# Designing a minibinder for a Pseudomonas DUF3077 protein

The target is a DUF3077 domain-containing protein from an unclassified Pseudomonas.

Target sequence: MFSINSAADTEALLVNAYETLIGAGGLTSDLAETTDGKLRSQLLAIGQLLGLAGLLVDRAMEQRCPT

Starting minibinder: HMSIKLVEIDEEILEKAEEKFDEIAEENGFDLSDPEDEIMAQLELSGNGETFYLLLMAVSFKDDPDKALYAVFLFDEDKNYLDKIYRVQ

Predicted structure:
Amino acid sequence: MFSINSAADTEALLVNAYETLIGAGGLTSDLAETTDGKLRSQLLAIGQLLGLAGLLVDRAMEQRCPT
Amino acid sequence: HMSIKLVEIDEEILEKAEEKFDEIAEENGFDLSDPEDEIMAQLELSGNGETFYLLLMAVSFKDDPDKALYAVFLFDEDKNYLDKIYRVQ
């Protein structure tokens, strides 16, 4: 079956997940700038993890949604 | 439409991720026996009939406060490990 819209829909959904994770990481890091102490360290770590999650989703997208 | 949710950590996923996290730590010379801080969270990515889980882990160390290990593990809906990415600080 030639459901090209389904493959494009999956790619668009994974791109949205990637963008959301990267954006959330940036917002978390921005919030850390106004925070001190252990909470700041935790927010910076969460930001790092969200960034890595985005990169991993991007790689998974290429493996599951080939052109 | 893809959704991203923070969900309760699944014990089976955690066990698999911890095994791989221990391997990463050993390969990079980290001692996990007495960590300073740990962060763990599980995300569910779902949409278009597909589901994935991400387990996020970070550990810092008492012997060097600038030292940390960050890792993210990807699982399919059946809890099979698919891939990982990590960063050593």
């Amino acid at each position: 079956m030639f459901s090209i819209n389904s493959a494009a829909d999956t790619e668009a959904l994974l791109v949205n997940a990637y963008e959301t994770l990267i954006g959330a990481g940036g917002l978390t890091s921005d919030l850390a700038e106004t925070t001190d102490g252990k909470l700041r360290s935790q927010l910076l770590a969460i930001g790092q993890l969200l960034g890595l999650a985005g990169l991993l989703v991007d790689r998974a997208m290429e493996q599951r949604c080939p052109t | 439409h893809m959704s991203i949710k923070l969900v309760e950590i699944d014990e089976e996923i955690l066990e698999k991720a911890e095994e791989k996290f221990d391997e990463i730590a050993e390969e990079n010379g980290f001692d996990l026996s007495d960590p300073e801080d740990e962060i763990m969270a599980q995300l569910e990515l779902s949409g278009n009939g597909e589901t994935f889980y991400l387990l996020l882990m970070a550990v810092s160390f008492k012997d060097d406060p600038d030292k940390a290990l960050y890792a993210v593990f990807l699982f399919d809906e059946d809890k099979n490990y698919l891939d990982k990415i990590y960063r050593v600080q």

Every structure and binding effect described here comes from computation, and none has been measured.

## L45K and Y70A

How would you describe the impact of L45K and Y70A on binding? Strongly negative, most likely.

The variant has no reliable modelled pose. In the starting binder, Tyr70 lies against the target's Ala45, Gln48 and Leu49, while Leu45 grazes the target's Val57. Removing the ring and bringing a charge near nonpolar surface could each be costly. The starting design remains the current lead.

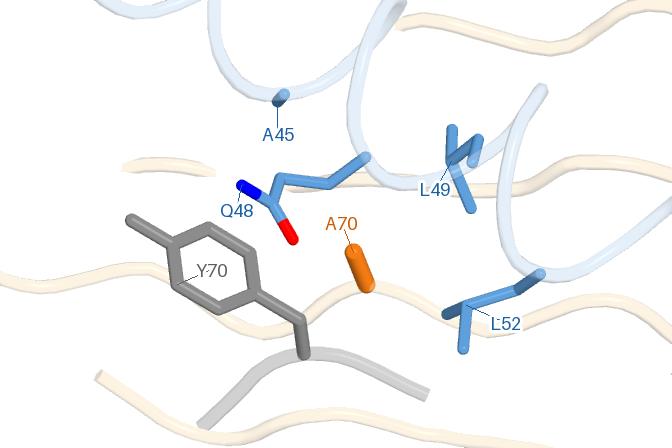
Y70A near the target's Ala45, Gln48, Leu49 and Leu52, with the old side chain gray, the new one orange and target residues blue. Each close-up shows one of several predicted models, with close polar atoms joined by dashes; a bond that most other predictions lack is treated as absent in the text.

## L56H

What is the expected affinity change for the L56H variant? A decrease.

Binder position 56, on the third strand, rests on the target's Leu49. Histidine keeps that contact and also reaches Ala53, while the binder's Phe52 loses the target's Arg64. A polar ring probably suits this greasy patch less well than leucine, despite the added contact. Leu56 stays.

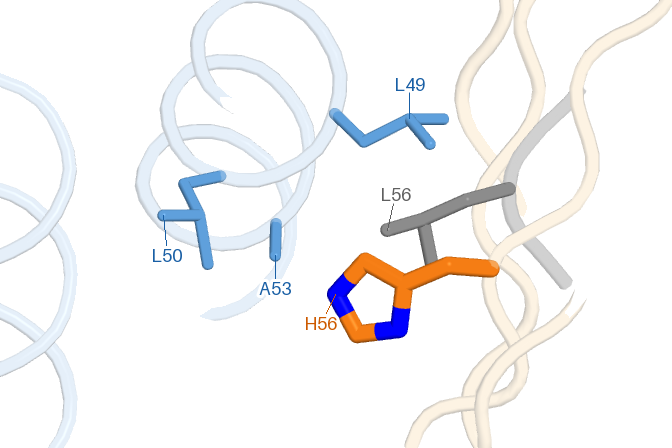
L56H beside the target's Leu49, Leu50 and Ala53.

## E50Y and A58L

Is predicted binding preserved, improved, or reduced following E50Y and A58L? Preserved.

The binder's Glu50 forms a salt bridge with the target's Arg64, whereas tyrosine settles against Ser6 and Asp9. The binder's Ala58 sits on the target's Leu49, but the larger leucine only brushes Leu49 and Ala45. The salt bridge may be dispensable, or gains and losses may cancel. Neither substitution is kept.

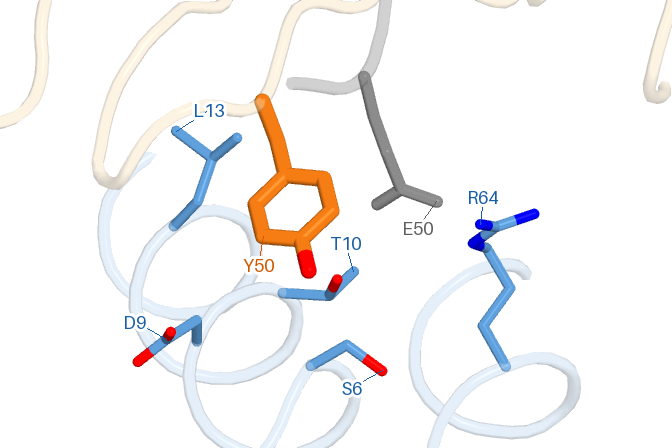
E50Y with the target's Ser6, Asp9, Thr10, Leu13 and Arg64.

## H1Y, I4L and V72F

Is binding to the target preserved in the variant with H1Y, I4L and V72F? No, it is predicted to fall sharply.

No dependable pose emerges. In the current lead, His1 has no lasting target contact, and Ile4 meets the target's Ala17, Thr20 and Leu21. The binder's Val72 nestles among the target's Leu49, Leu52, Ala53 and Leu56, where phenylalanine could well be too bulky, though this variant cannot isolate it. All three are dropped.

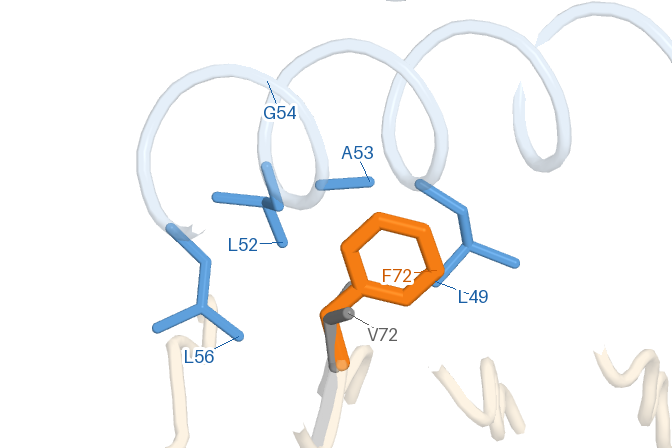
V72F laid onto the earlier design's pose, among the target's Leu49, Leu52, Ala53, Gly54 and Leu56.

## L54V

Does L54V make the binder–target association less stable? No, computed stability is about the same.

Leu54, on the binder's third strand, lightly touches the target's Leu21, Ala53, Leu56 and Val57. The shorter valine skims only Ala53. Such glancing contacts apparently contribute little, and the current lead keeps its leucine.

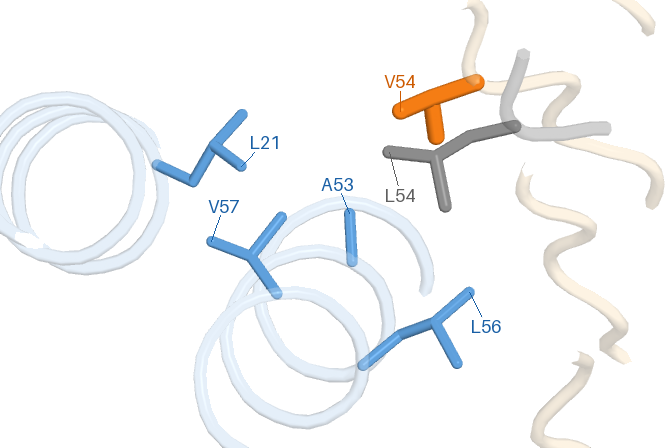
L54V near the target's Leu21, Ala53, Leu56 and Val57.

## D83E

How would you describe the impact of D83E on binding? Negligible, most likely.

Asp83, on the binder's fifth strand, leans on the target's Leu56 and pairs with the positive charge of Arg59. Glutamate, one carbon longer, gives these up for a hydrogen bond to the target's Gln63. One polar partner seems to compensate for another, and Asp83 is retained.

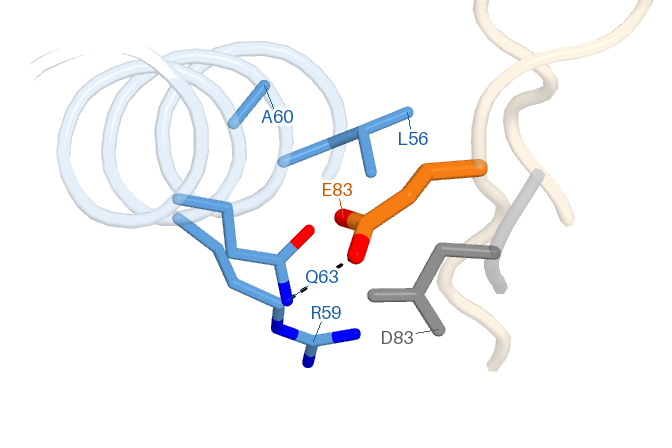
D83E beside the target's Leu56, Arg59, Ala60 and Gln63.

## H1S, I4L and A58S

What is the expected affinity change for the variant with H1S, I4L and A58S? An increase.

Binder position 1 still has no steady partner, and Ser58 rests on the target's Leu49 as alanine does. Leu4, on the first strand, keeps the target's Thr20 and Leu21 but releases Ala17. Meanwhile, the binder's Leu45 comes to lie against the target's Leu13.

That extra nonpolar packing may explain the gain, though no single substitution can claim it. I4L is evidently tolerable here, which points to V72F or H1Y in its earlier combination. This variant becomes the current lead.

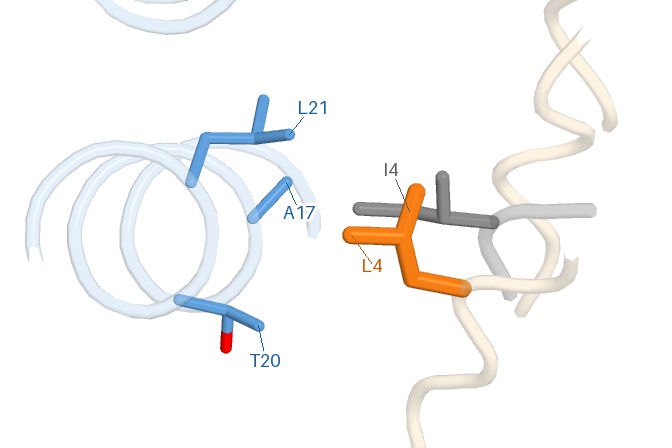
I4L against the target's Ala17, Thr20 and Leu21.

## M57Y, Y70T and D83Y

Is predicted binding preserved, improved, or reduced following M57Y, Y70T and D83Y? Greatly reduced.

Binder position 57 grazes the target's Leu49 with either side chain. Thr70 meets the target's Leu49 and Leu52 but abandons Ala45 and Gln48. Tyr83 spreads over the target's Leu56, Ala60 and Gln63, without the Arg59 salt bridge.

Elsewhere, the binder's Leu54, Val72 and Arg87 lose their respective contacts with the target's Val57, Leu49 and Gln48. Shrinking Tyr70 is a plausible contributor, since D83E shows that the bridge can be traded away. The current lead stands.

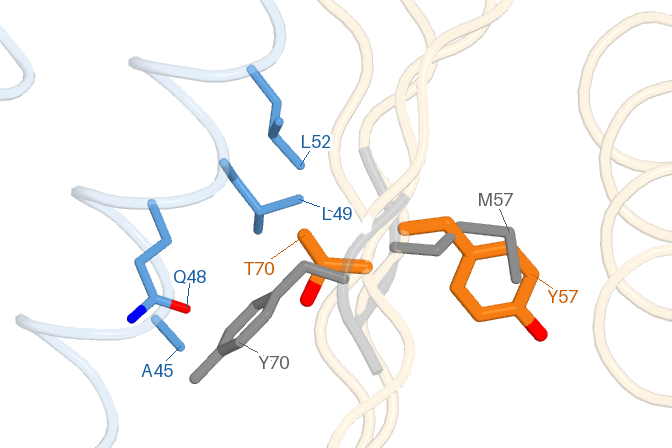
Y70T and M57Y near the target's Ala45, Gln48, Leu49 and Leu52.

## K84E and R87Q

Is binding to the target preserved in the variant with K84E and R87Q? Yes, it is predicted to be essentially preserved.

Binder position 84 hydrogen-bonds to the target's Arg59 through its backbone, which glutamate can do as well as lysine. Gln87, like arginine, hydrogen-bonds to the target's Gln48 and lies on Leu52. The unchanged contacts fit the unchanged outcome, and the pair is not adopted.

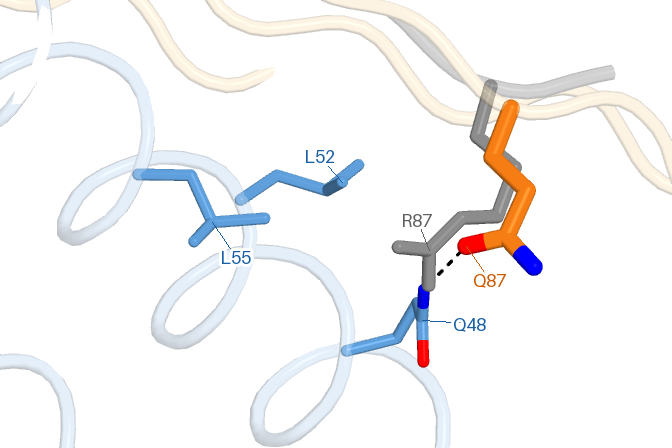
R87Q beside the target's Gln48, Leu52 and Leu55.

## L43Q

Does L43Q make the binder–target association less stable? Yes, the modelled association becomes less stable.

Position 43, on the binder's second strand, makes only faint contact with the target's Leu21 and Leu50, before and after. Elsewhere, the binder's Phe52 slips off the target's Leu13. The local contacts explain little, although a polar amide may sit poorly beside these leucines or unsettle the binder's own packing. Leu43 stays.

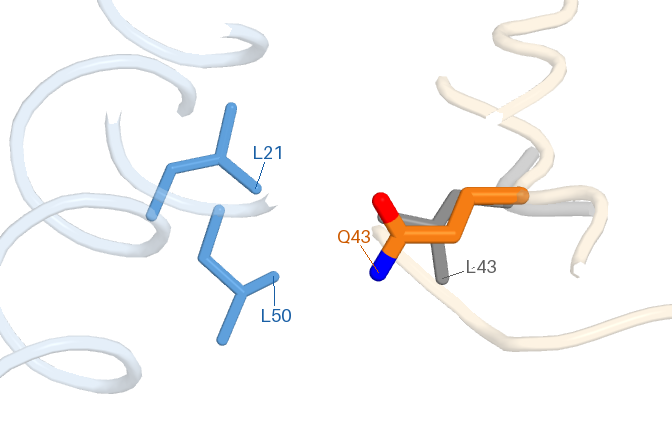
L43Q near the target's Leu21 and Leu50.

## L45N, L56Q and V72A

How would you describe the impact of L45N, L56Q and V72A on binding? Severely negative, most likely.

This variant finds no convincing pose. In the current lead, Leu45 covers the target's Leu13 and Ala17, Leu56 meets the target's Leu49, and Val72 sits amid its Leu49, Leu52, Ala53 and Leu56. Introducing amides and shrinking the valine presumably strips away too much hydrophobic packing at once. None is carried forward.

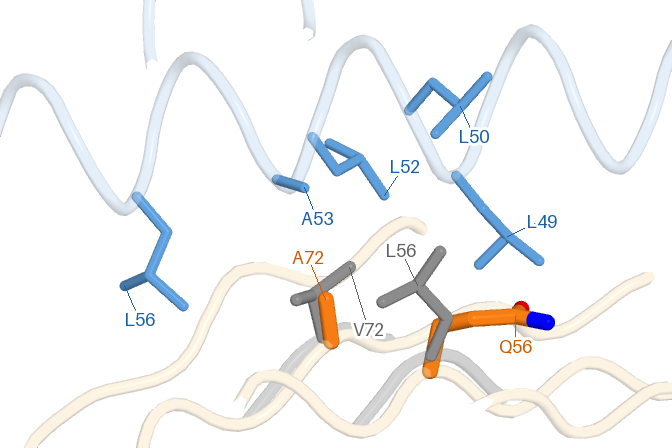
V72A and L56Q laid onto the earlier design's pose, by the target's Leu49, Leu50, Leu52, Ala53 and Leu56.

## N48D, L56T and Y70F

What is the expected affinity change for the variant with N48D, L56T and Y70F? A large decrease.

Asn48, in a binder loop, touches the target's Asp9 and hydrogen-bonds to its backbone. Aspartate loses that bond and puts negative charge beside negative charge. Thr56 still meets the target's Leu49, and Phe70 keeps the tyrosine's partners, but the binder's Leu54 and Val72 part from the target's Val57 and Leu49, respectively.

Repulsion is a reasonable suspect, though the smaller, more polar Thr56 or the missing tyrosine hydroxyl may matter too. The current lead is unchanged.

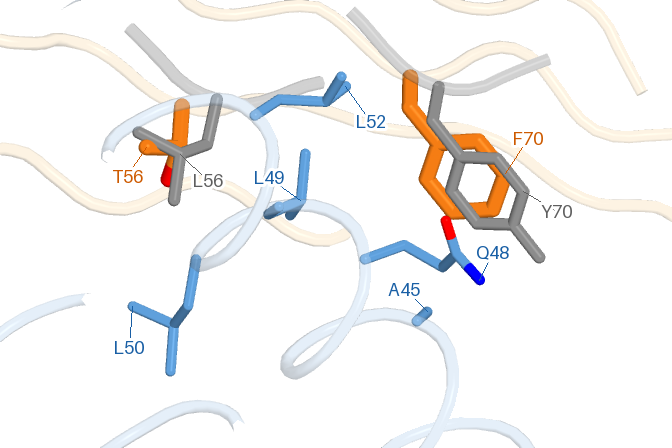
Y70F and L56T near the target's Ala45, Gln48, Leu49, Leu50 and Leu52.

## L45I and R87E

Is predicted binding preserved, improved, or reduced following L45I and R87E? Improved.

The binder's Ile45 covers the target's Leu13 and Ala17 just as leucine does. Glu87 reverses a charge yet keeps the hydrogen bond to the target's Gln48 and the contact with Leu52. What is new is that the binder's Phe52 reaches the target's Leu14.

Isoleucine is well suited to strands and may help seat this region, but its effect cannot be separated from that of R87E. Both enter the current lead.

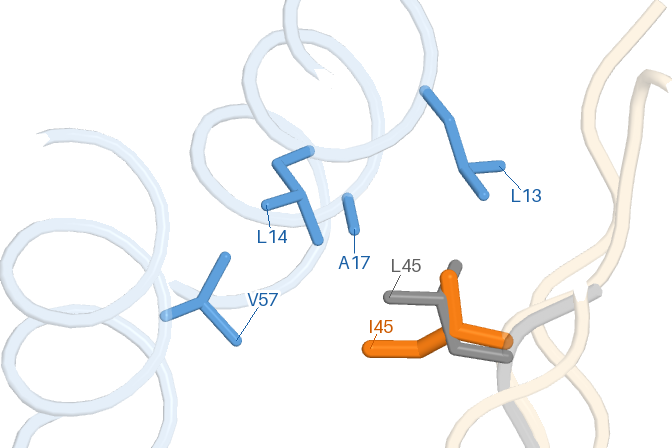
L45I with the target's Leu13, Leu14, Ala17 and Val57.

## K84E

Is binding to the target preserved in the K84E variant? Preserved and improved, according to the prediction.

The backbone hydrogen bond to the target's Arg59 persists. Farther away, the binder's Met2 gains the target's Ala12 and Asn48 bonds to the backbone of Asp9, while the binder's Val72 loses the target's Leu49.

An acid near Arg59 could be electrostatically favorable, although no new salt bridge appears. K84E together with R87Q makes no clear difference in the earlier design, so the benefit may depend on its surroundings. Glu84 joins the current lead.

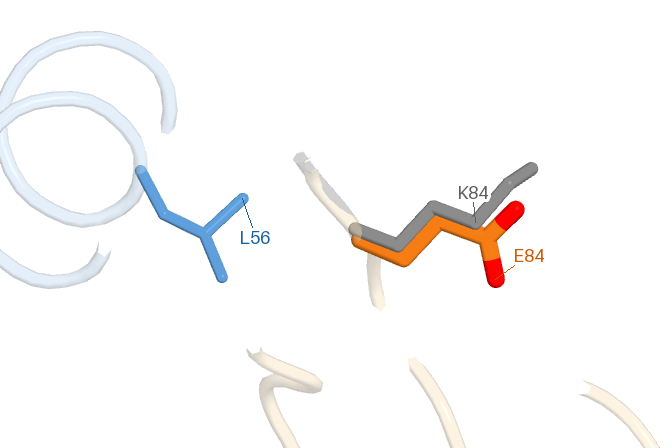
K84E shown with the target's Leu56.

## D37S, F52K and D83E

Do D37S, F52K and D83E make the binder–target association less stable? Yes, it is computed to be much less stable.

Ser37 forfeits the binder's salt bridge to the target's Lys38. Lys52 gives up phenylalanine's packing on the target's Leu13, Leu14 and Arg64, and brings a positive charge close to that arginine. The binder's Asn48 also loses its bond to the target's Asp9, and Met2 trades Ala12 for Ala17.

Glu83 here keeps the target's Leu56 and Arg59 and adds a hydrogen bond to Gln63. Since D83E alone is neutral in the starting design, the other substitutions are the likelier causes. The variant is set aside.

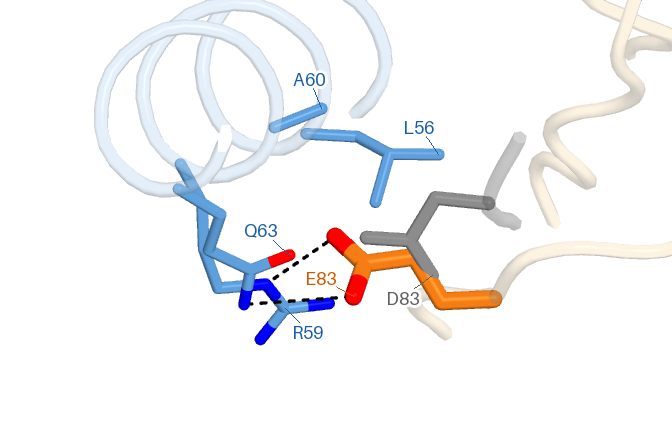
D83E among the target's Leu56, Arg59, Ala60 and Gln63.

## F73L, L74A and D83H

How would you describe the impact of F73L, L74A and D83H on binding? Very negative, most likely.

These binder positions all border the target's Leu56. Leu73 loses phenylalanine's light touch there, Ala74 stays in contact with a much smaller side chain, and His83 stays in contact but forms no salt bridge to Arg59. The binder's Leu54 also leaves the target's Val57, and Met2 shifts from Ala12 to Ala17.

Thinner packing and the lost charge pair may add up, and the smaller residues could also loosen the binder's fold. The current lead holds.

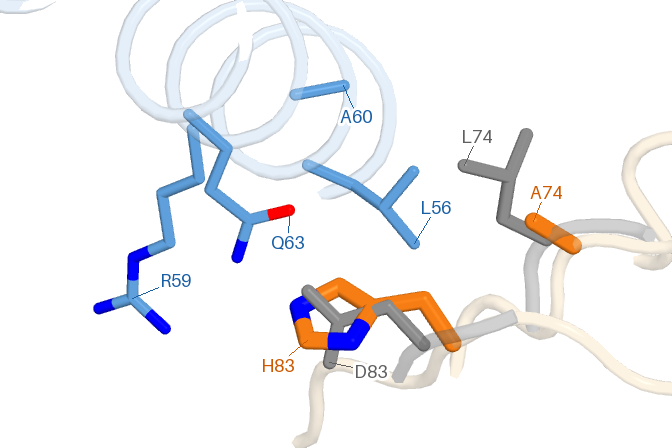
D83H and L74A beside the target's Leu56, Arg59, Ala60 and Gln63.

## L43K, S46D and E50D

What is the expected affinity change for the variant with L43K, S46D and E50D? A steep decrease.

No trustworthy pose is found. In the current lead, Leu43 skims the target's Leu21 and Leu50, Ser46 grazes Leu13, and Glu50 now rests on and hydrogen-bonds to Thr10. The variant places charges beside those leucines and shortens the acid that reaches Thr10. Any of these could hurt, and L43K echoes the predicted loss with L43Q. None is kept.

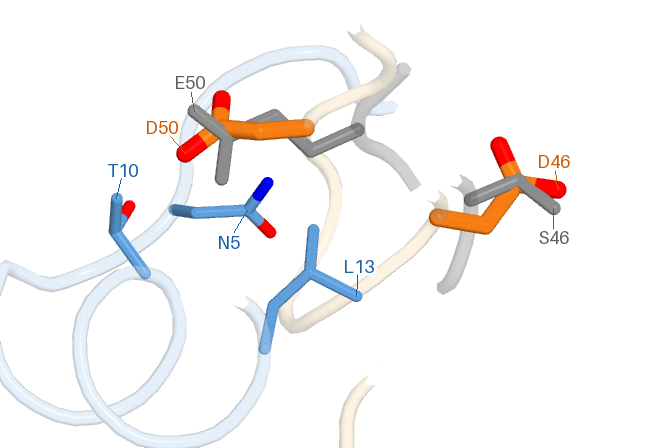
E50D and S46D laid onto the earlier design's pose, near the target's Asn5, Thr10 and Leu13.

## What the predictions favor

The best design carries H1S, I4L, L45I, A58S, K84E and R87E. It has a confidently modelled interface and is predicted to bind far better than the starting design.

Final sequence: SMSLKLVEIDEEILEKAEEKFDEIAEENGFDLSDPEDEIMAQLEISGNGETFYLLLMSVSFKDDPDKALYAVFLFDEDKNYLDEIYEVQ

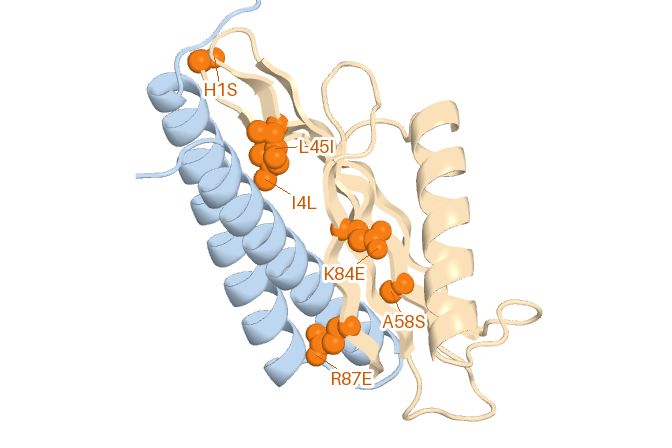
The final complex, with the target pale blue, the binder pale orange and side chains that differ from the start as orange spheres.

The predictions favor a hydrophobic strand surface laid across the target's leucine-rich helices. The binder's Ile39, Leu56 and Tyr70 cover the target's Leu49, while Val72, Leu74 and Ile85 gather around its Leu56. The binder's Met2, Ile45 and Phe52 meet the target's Leu13, and Leu4 lies on Thr20 and Leu21. The preferred side chains appear to be aliphatic at binder positions 43, 45, 56 and 74, aromatic at 52 and 70, and valine-sized at 72, although much of that evidence comes from combined substitutions.

Around this core, the modelled binder offers acids at 37 and 83 to the target's Lys38 and Arg59, Asn48 to the backbone of Asp9, and Glu50 to Thr10. Position 87 reaches the target's Gln48 with arginine, glutamine or glutamate, and glutamate is favored at 84 in the final setting.

The predictions argue against polar replacements for the binder's Leu43 and Leu56. More tentatively, they discourage shrinking Tyr70, resizing Val72, and placing like charges beside the target's Asp9 or Arg64.